# Nanobody variants against the S4 domain-containing protein YaaA

The target is the S4 domain-containing protein YaaA from Paenibacillus.

Target sequence: MSSVNPPEDNRKDEQALKPISIQTEYIKLDQFLKLADCVSTGGMAKALLQEGQVRVNGEPEERRGRKLYPGDTVEVEDNGSFEVTAGA

Starting nanobody sequence: EVQLVESGGGLVQPGGSLTLSCAASGSSFSLYIMAWYRQAPGKKRELVAEIPTSGEIYYMDSVKGRFTISRDNAKNSVYLQMNSLRAEDTAVYYCAAEKYSDDMDDEEHWGQGTLVTVSS

The predicted pose of the binder on its target:
Amino acid sequence: MSSVNPPEDNRKDEQALKPISIQTEYIKLDQFLKLADCVSTGGMAKALLQEGQVRVNGEPEERRGRKLYPGDTVEVEDNGSFEVTAGA
Amino acid sequence: EVQLVESGGGLVQPGGSLTLSCAASGSSFSLYIMAWYRQAPGKKRELVAEIPTSGEIYYMDSVKGRFTISRDNAKNSVYLQMNSLRAEDTAVYYCAAEKYSDDMDDEEHWGQGTLVTVSS
Repeated sequence: MSSVNPPEDNRKDEQALKPISIQTEYIKLDQFLKLADCVSTGGMAKALLQEGQVRVNGEPEERRGRKLYPGDTVEVEDNGSFEVTAGA
Repeated sequence: EVQLVESGGGLVQPGGSLTLSCAASGSSFSLYIMAWYRQAPGKKRELVAEIPTSGEIYYMDSVKGRFTISRDNAKNSVYLQMNSLRAEDTAVYYCAAEKYSDDMDDEEHWGQGTLVTVSS
């Protein structure tokens, strides 16, 4: 009936994945973190990775050069969760 | 096969300055991301500054405005100018050279370290 509009809030879960479009076949993880505005430089990305703050597809990742393709997910502590998408 | 040798460490008073140098052997120096790390007793090694092959230089927050990383590809050298030194900057400083390739042939090379002591 007309009361279907209250948005269903999934409060028990994490934030929704934020899509981040790439224009290339893949993007390296440190460049992705810059594109997603989690870091300002590749060196900052490396610092986050060494602190264990980043997961790719649910697994801890320490390699800044990890290739990411459309469909991959990246989780960054205190910055949120992201999905790599193909650009348009 | 890349070898890195740091120099320039020493004892300095708070507010003083030092320049660290790192000489690299081998060809293709310009292809490496160069970095300075430091490790104080009882602490984890931390990235201090990084100068990429291209793009923006990184500095950790506590050294911004005081430290400057630079490189001279013709001399196969990287430098860290440290100004306004504080006791908390006391550490062994390490030079590192890194290369991340598309075919997963990553390289990481480290120097032996040079001690910087900031003390009255």

All structures and binding effects described here are computational predictions, not experimental measurements.

## Y to W at position 58 and D to H at position 102

The first variant mutates Y58 in CDR2 and D102 in CDR3. Neither has assignable contacts, because the starting nanobody has no reliable pose. Predicted affinity decreases. The variant cannot be placed reliably either, leaving the result unexplained, and the start remains the running best.

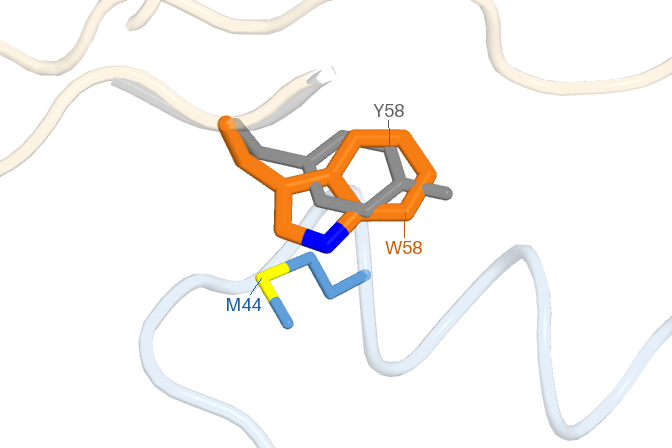
Y to W at position 58 near target M44, with the old binder laid onto the new pose (old side chain gray, new orange, target residues blue). Here and below, any dashes link polar atoms that lie close in one sampled model; the text follows the consensus of the predictions, so the two can differ.

## P to D at position 52 and Y to R at position 100

These mutations replace P52 in CDR2 and Y100 in CDR3, whose starting contacts are likewise unknown. Computed binding goes up sharply, and the variant becomes the running best. A defined pose emerges, in which binder R100 forms a salt bridge with target D30 despite the nearby positive charges of target K28 and R64. Binder D52 makes no persistent contact. The bridge plausibly helps, but the two mutations' contributions cannot be separated.

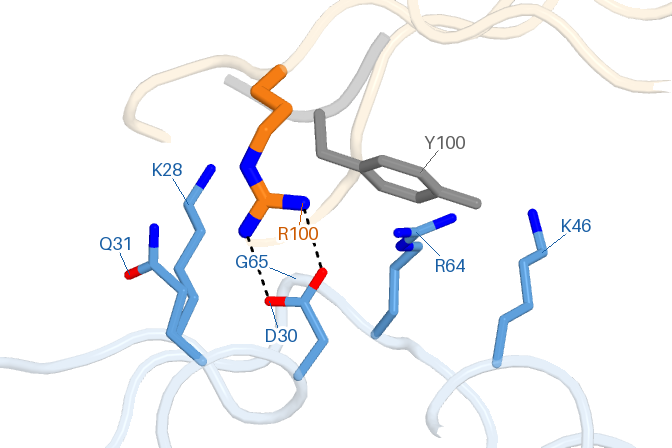
Y to R at position 100, with target K28, D30, Q31, K46, R64 and G65.

## R to E at position 100 and D to Q at position 106

In the running best, CDR3 residues R100 and D106 form salt bridges with target D30 and K28, respectively. The variant is inferior by the score. Binder E100 pairs with target K28 but sits near the negative D30, while the neutral Q106 rests against target R63. Repulsion from D30 and loss of the original pairings may outweigh the new bridge.

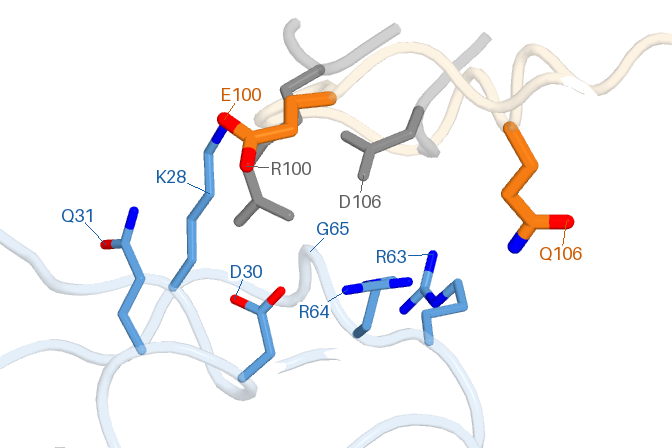
R to E at position 100 and D to Q at position 106, with target K28, D30, R63 and R64.

## M to D at position 104

Binder M104, in CDR3, lies against target R63. With aspartate here, predicted affinity rises substantially, and the mutation is carried forward. D104 forms a salt bridge with target R63, contacts R66 and hydrogen-bonds to the K67 backbone. Elsewhere, binder E50 gains packing against target G43 and binder D103 gains a backbone hydrogen bond to target K28, while binder Y37 loses its hydrogen bond to target K46. A carboxylate probably suits this basic loop because it offers charge pairing and hydrogen bonding that methionine lacks.

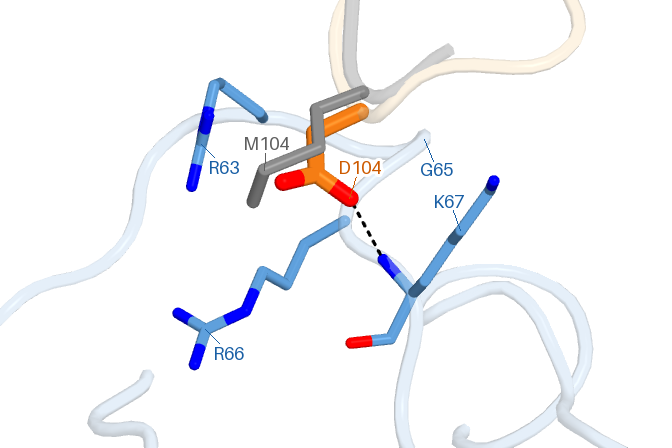
M to D at position 104, with target R63, G65, R66 and K67.

## S to T at position 101 and E to M at position 108

Within CDR3, S101 makes a backbone hydrogen bond to target K28, and E108 forms a salt bridge with target K46. Predicted affinity increases, so both mutations join the running best. T101 keeps the backbone bond, whereas M108 only grazes K46. These contacts do not explain the gain, and neither mutation can be credited alone.

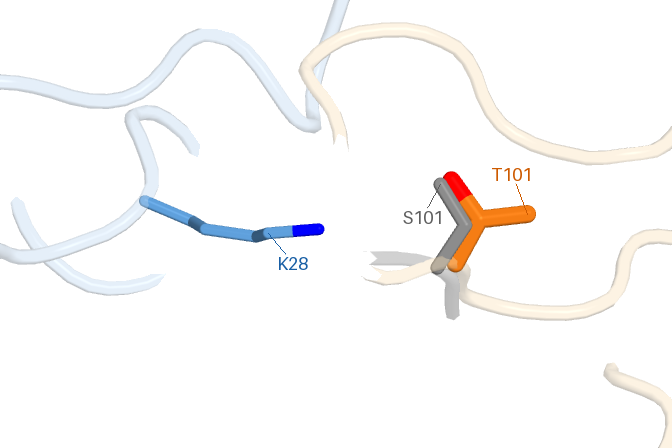
S to T at position 101, with target K28.

## R to T at position 100 and D to Q at position 104

Binder R100 pairs with target D30, and binder D104 engages target R63, R66 and K67. Computed binding goes down when both become neutral. T100 hydrogen-bonds to target K28 and contacts R64 and G65, while Q104 makes a backbone hydrogen bond to target R63 and contacts K67. These interactions apparently fail to replace the salt bridges, and binder T101 and D103 also lose their backbone bonds to target K28.

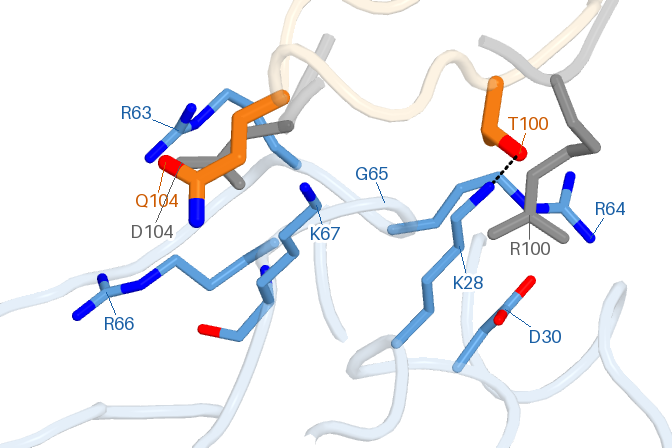
R to T at position 100 and D to Q at position 104, with target K28, D30 and R63 through K67.

## D to M at position 102

Binder D102 hydrogen-bonds through its backbone to target K67. Predicted affinity is essentially unchanged, and the running best keeps aspartate. M102 makes the same bond, suggesting that the main chain matters more here than the charge.

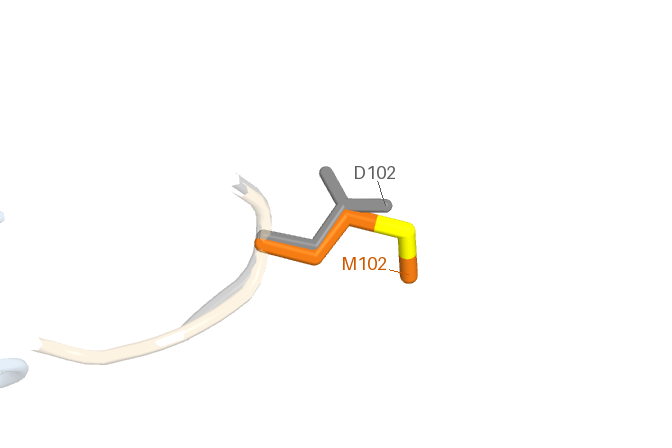
D to M at position 102, with no target residue close enough to be drawn.

## D to Q at position 103

The neighboring D103 makes a backbone hydrogen bond to target K28. This variant is about level by the score and is not carried forward. Q103 preserves the bond, which probably explains why the carboxylate is dispensable.

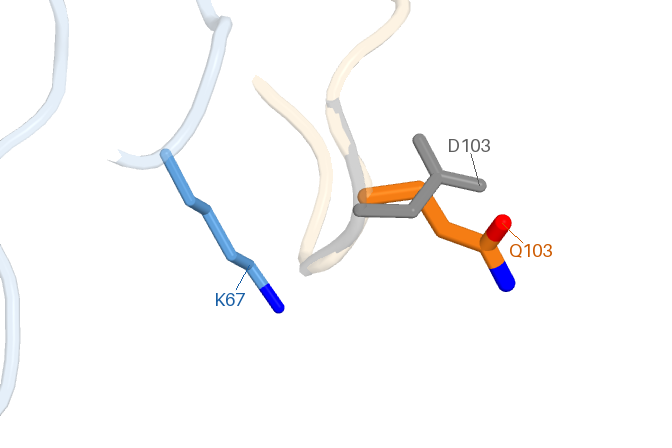
D to Q at position 103, with target K67.

## Y to N at position 58 and E to D at position 98

Binder Y58 lies against G43, M44 and A47 in a target helix. E98, in CDR3, forms salt bridges with target K46 and R64. Predicted affinity falls steeply, and the variant has no dependable pose. Loss of aromatic packing, the shorter reach of aspartate, or both could be responsible.

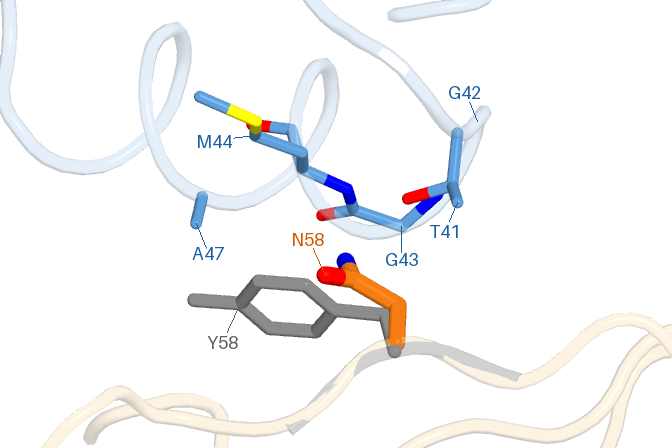
Y to N at position 58, with the variant laid onto the earlier pose beside target G43, M44 and A47.

## E to L at position 56 and R to N at position 100

E56, in CDR2, forms a salt bridge with target K34, contacts T41 and hydrogen-bonds to the G42 backbone. Binder R100 pairs with target D30. The variant is far inferior by the score and cannot be positioned with confidence. Each mutation removes a charged partner for the target, a likely cause, although their shares are unknown.

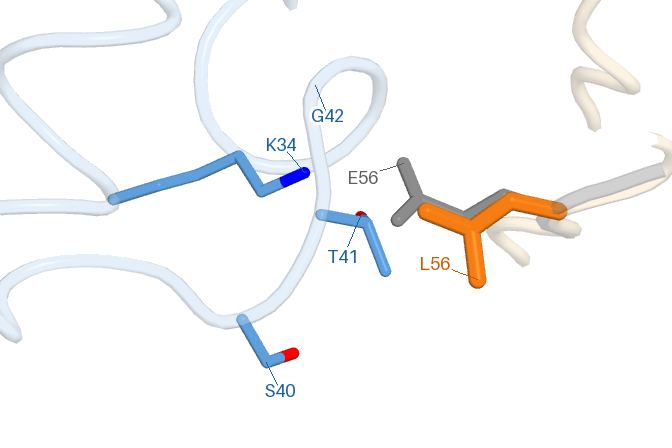
E to L at position 56, with the variant laid onto the earlier pose beside target K34, S40, T41 and G42.

## E to Y at position 50

E50, in CDR2, touches target G43, hydrogen-bonds to its backbone and forms a salt bridge with target R64. Computed binding goes down markedly. Y50 rests against target G43 and K46, and binder Y37, L47 and R100 gain packing against target Q50, A47 and K28, respectively. However, binder E56 and D104 lose their hydrogen bonds to the target backbone, and D104 loses packing against target R63. The added packing seems a poor substitute for this polar network.

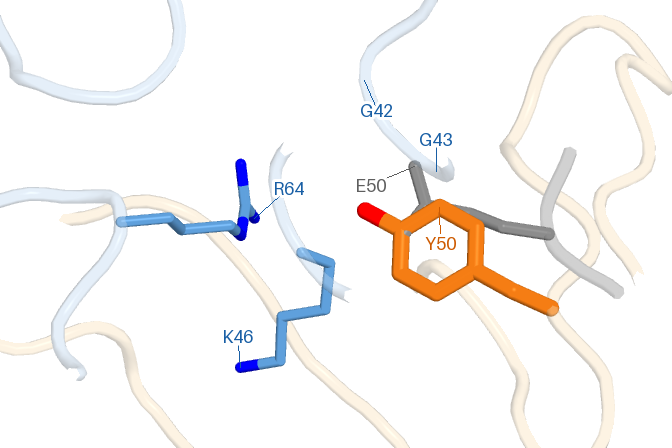
E to Y at position 50, with target G42, G43, K46 and R64.

## E to D at position 98

This mutation shortens binder E98, which bridges target K46 and R64, by one methylene group while keeping its charge. Predicted affinity decreases greatly, and no reliable pose remains. Glutamate's length is probably needed to reach both partners. This mutation could therefore account for the earlier loss alongside N58, whose own effect remains unknown.

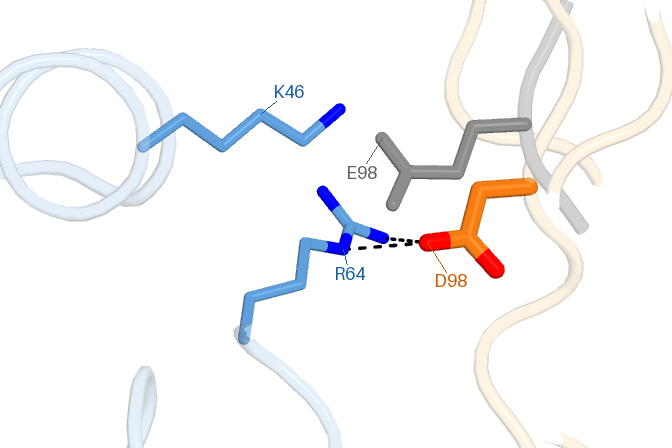
E to D at position 98, with target K46 and R64.

## I to Q at position 33 and T to E at position 101

I33, in CDR1, only brushes target R64, and binder T101 makes a backbone hydrogen bond to target K28. Predicted affinity falls sharply, and the pose becomes uncertain. The original contacts do not readily explain so large an effect, though either mutation might disturb the shape of the binding loops.

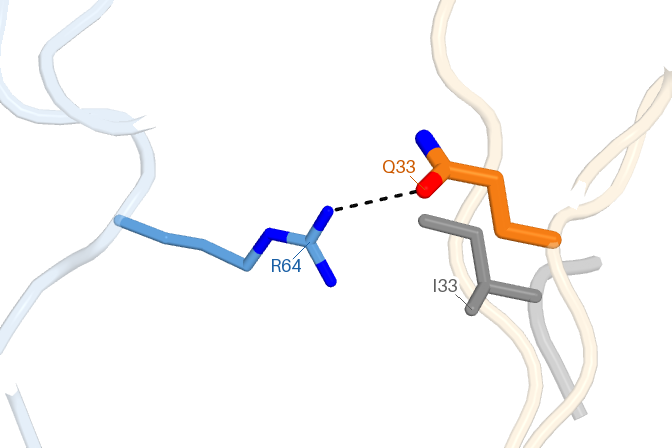
I to Q at position 33, with target R64.

## E to W at position 98

Here a large aromatic residue replaces the binder glutamate that pairs with target K46 and R64. By the score, the variant is greatly inferior. The nanobody adopts a different pose, with W98 against target G42, G43, K46 and R64 but without the salt bridges. Together with the aspartate variant, this suggests that the position needs both charge and reach.

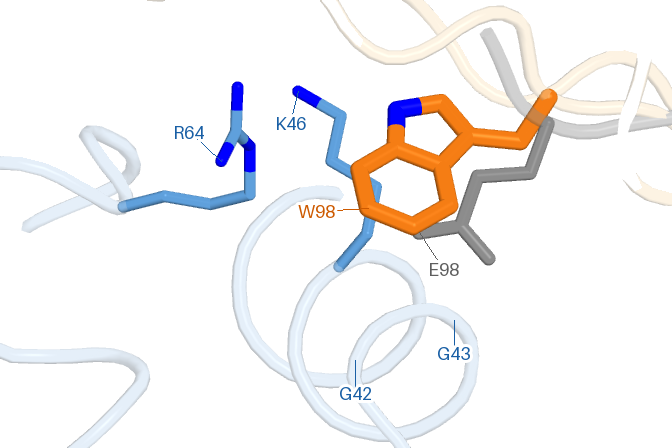
E to W at position 98, with the old binder laid onto the new pose beside target G42, G43, K46 and R64.

## D to E at position 102 and D to Q at position 106

In the running best, D102 makes a backbone hydrogen bond to target K67, and D106 now only skims target R64 and G65. Computed binding goes down steeply. E102 retains the bond, and Q106 lies against target R64. Binder E50 gains a salt bridge with target K46, while framework residue L47 loses its packing against target G43. Removing a negative charge near a basic loop may contribute, but the contacts leave the size of the loss unexplained.

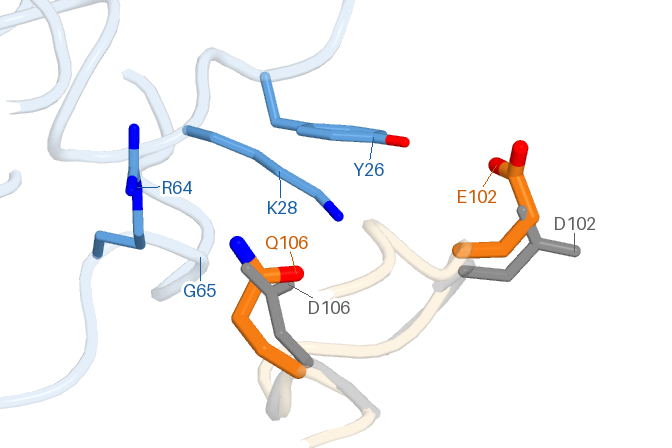
D to E at position 102 and D to Q at position 106, with target Y26, K28, R64 and G65.

## D to Q at position 103 and D to Y at position 104

Binder D103 bonds through its backbone to target K28, while binder D104 pairs with target R63 and also engages R66 and K67. Predicted affinity decreases substantially. Q103 makes only marginal contact with target K67, as does Y104 with target G65 and K67. Because Q103 alone is tolerated, replacing the carboxylate at position 104 with a bulky ring is the likelier cause.

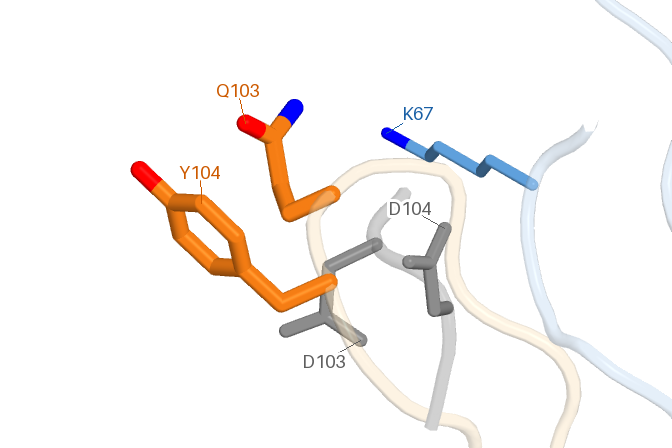
D to Q at position 103 and D to Y at position 104, with the old binder laid onto the new pose beside target K67.

## The overall best design

The best design combines P to D at position 52, Y to R at position 100, S to T at position 101, M to D at position 104 and E to M at position 108. It is far superior to the start by the score, and its interface is predicted with confidence.

Final sequence: EVQLVESGGGLVQPGGSLTLSCAASGSSFSLYIMAWYRQAPGKKRELVAEIDTSGEIYYMDSVKGRFTISRDNAKNSVYLQMNSLRAEDTAVYYCAAEKRTDDDDDEMHWGQGTLVTVSS

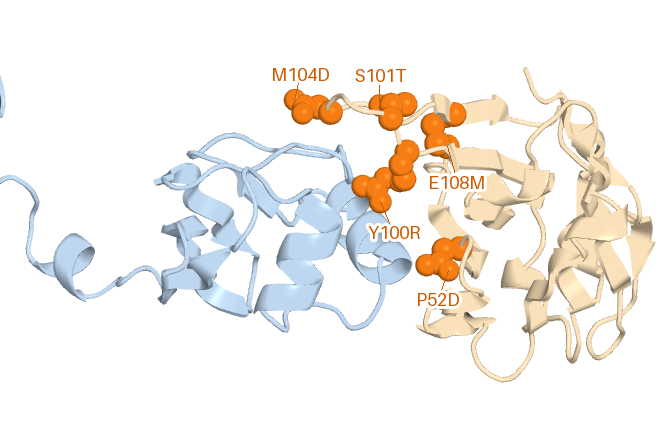
The whole final complex, with the target pale blue, the binder pale orange and side chains that differ from the start as orange spheres.

The predictions favor precisely placed acidic side chains against this largely basic surface. Binder E50 pairs with target R64, E56 with target K34, E98 with target K46 and R64, and D104 with target R63. Single mutations support the choices at positions 50, 98 and 104 most directly. Arginine at binder position 100, facing target D30, and tyrosine at position 58, lying with binder L47 against the target helix, also appear suitable, although both are varied only alongside other mutations.

Binder positions 101 to 103 hold target K28 and K67 through backbone hydrogen bonds, and positions 102 and 103 each tolerate an uncharged replacement. To preserve predicted affinity, avoid shortening E98, placing aromatic residues at positions 50, 98 or 104, or giving up the R100 pairing with target D30.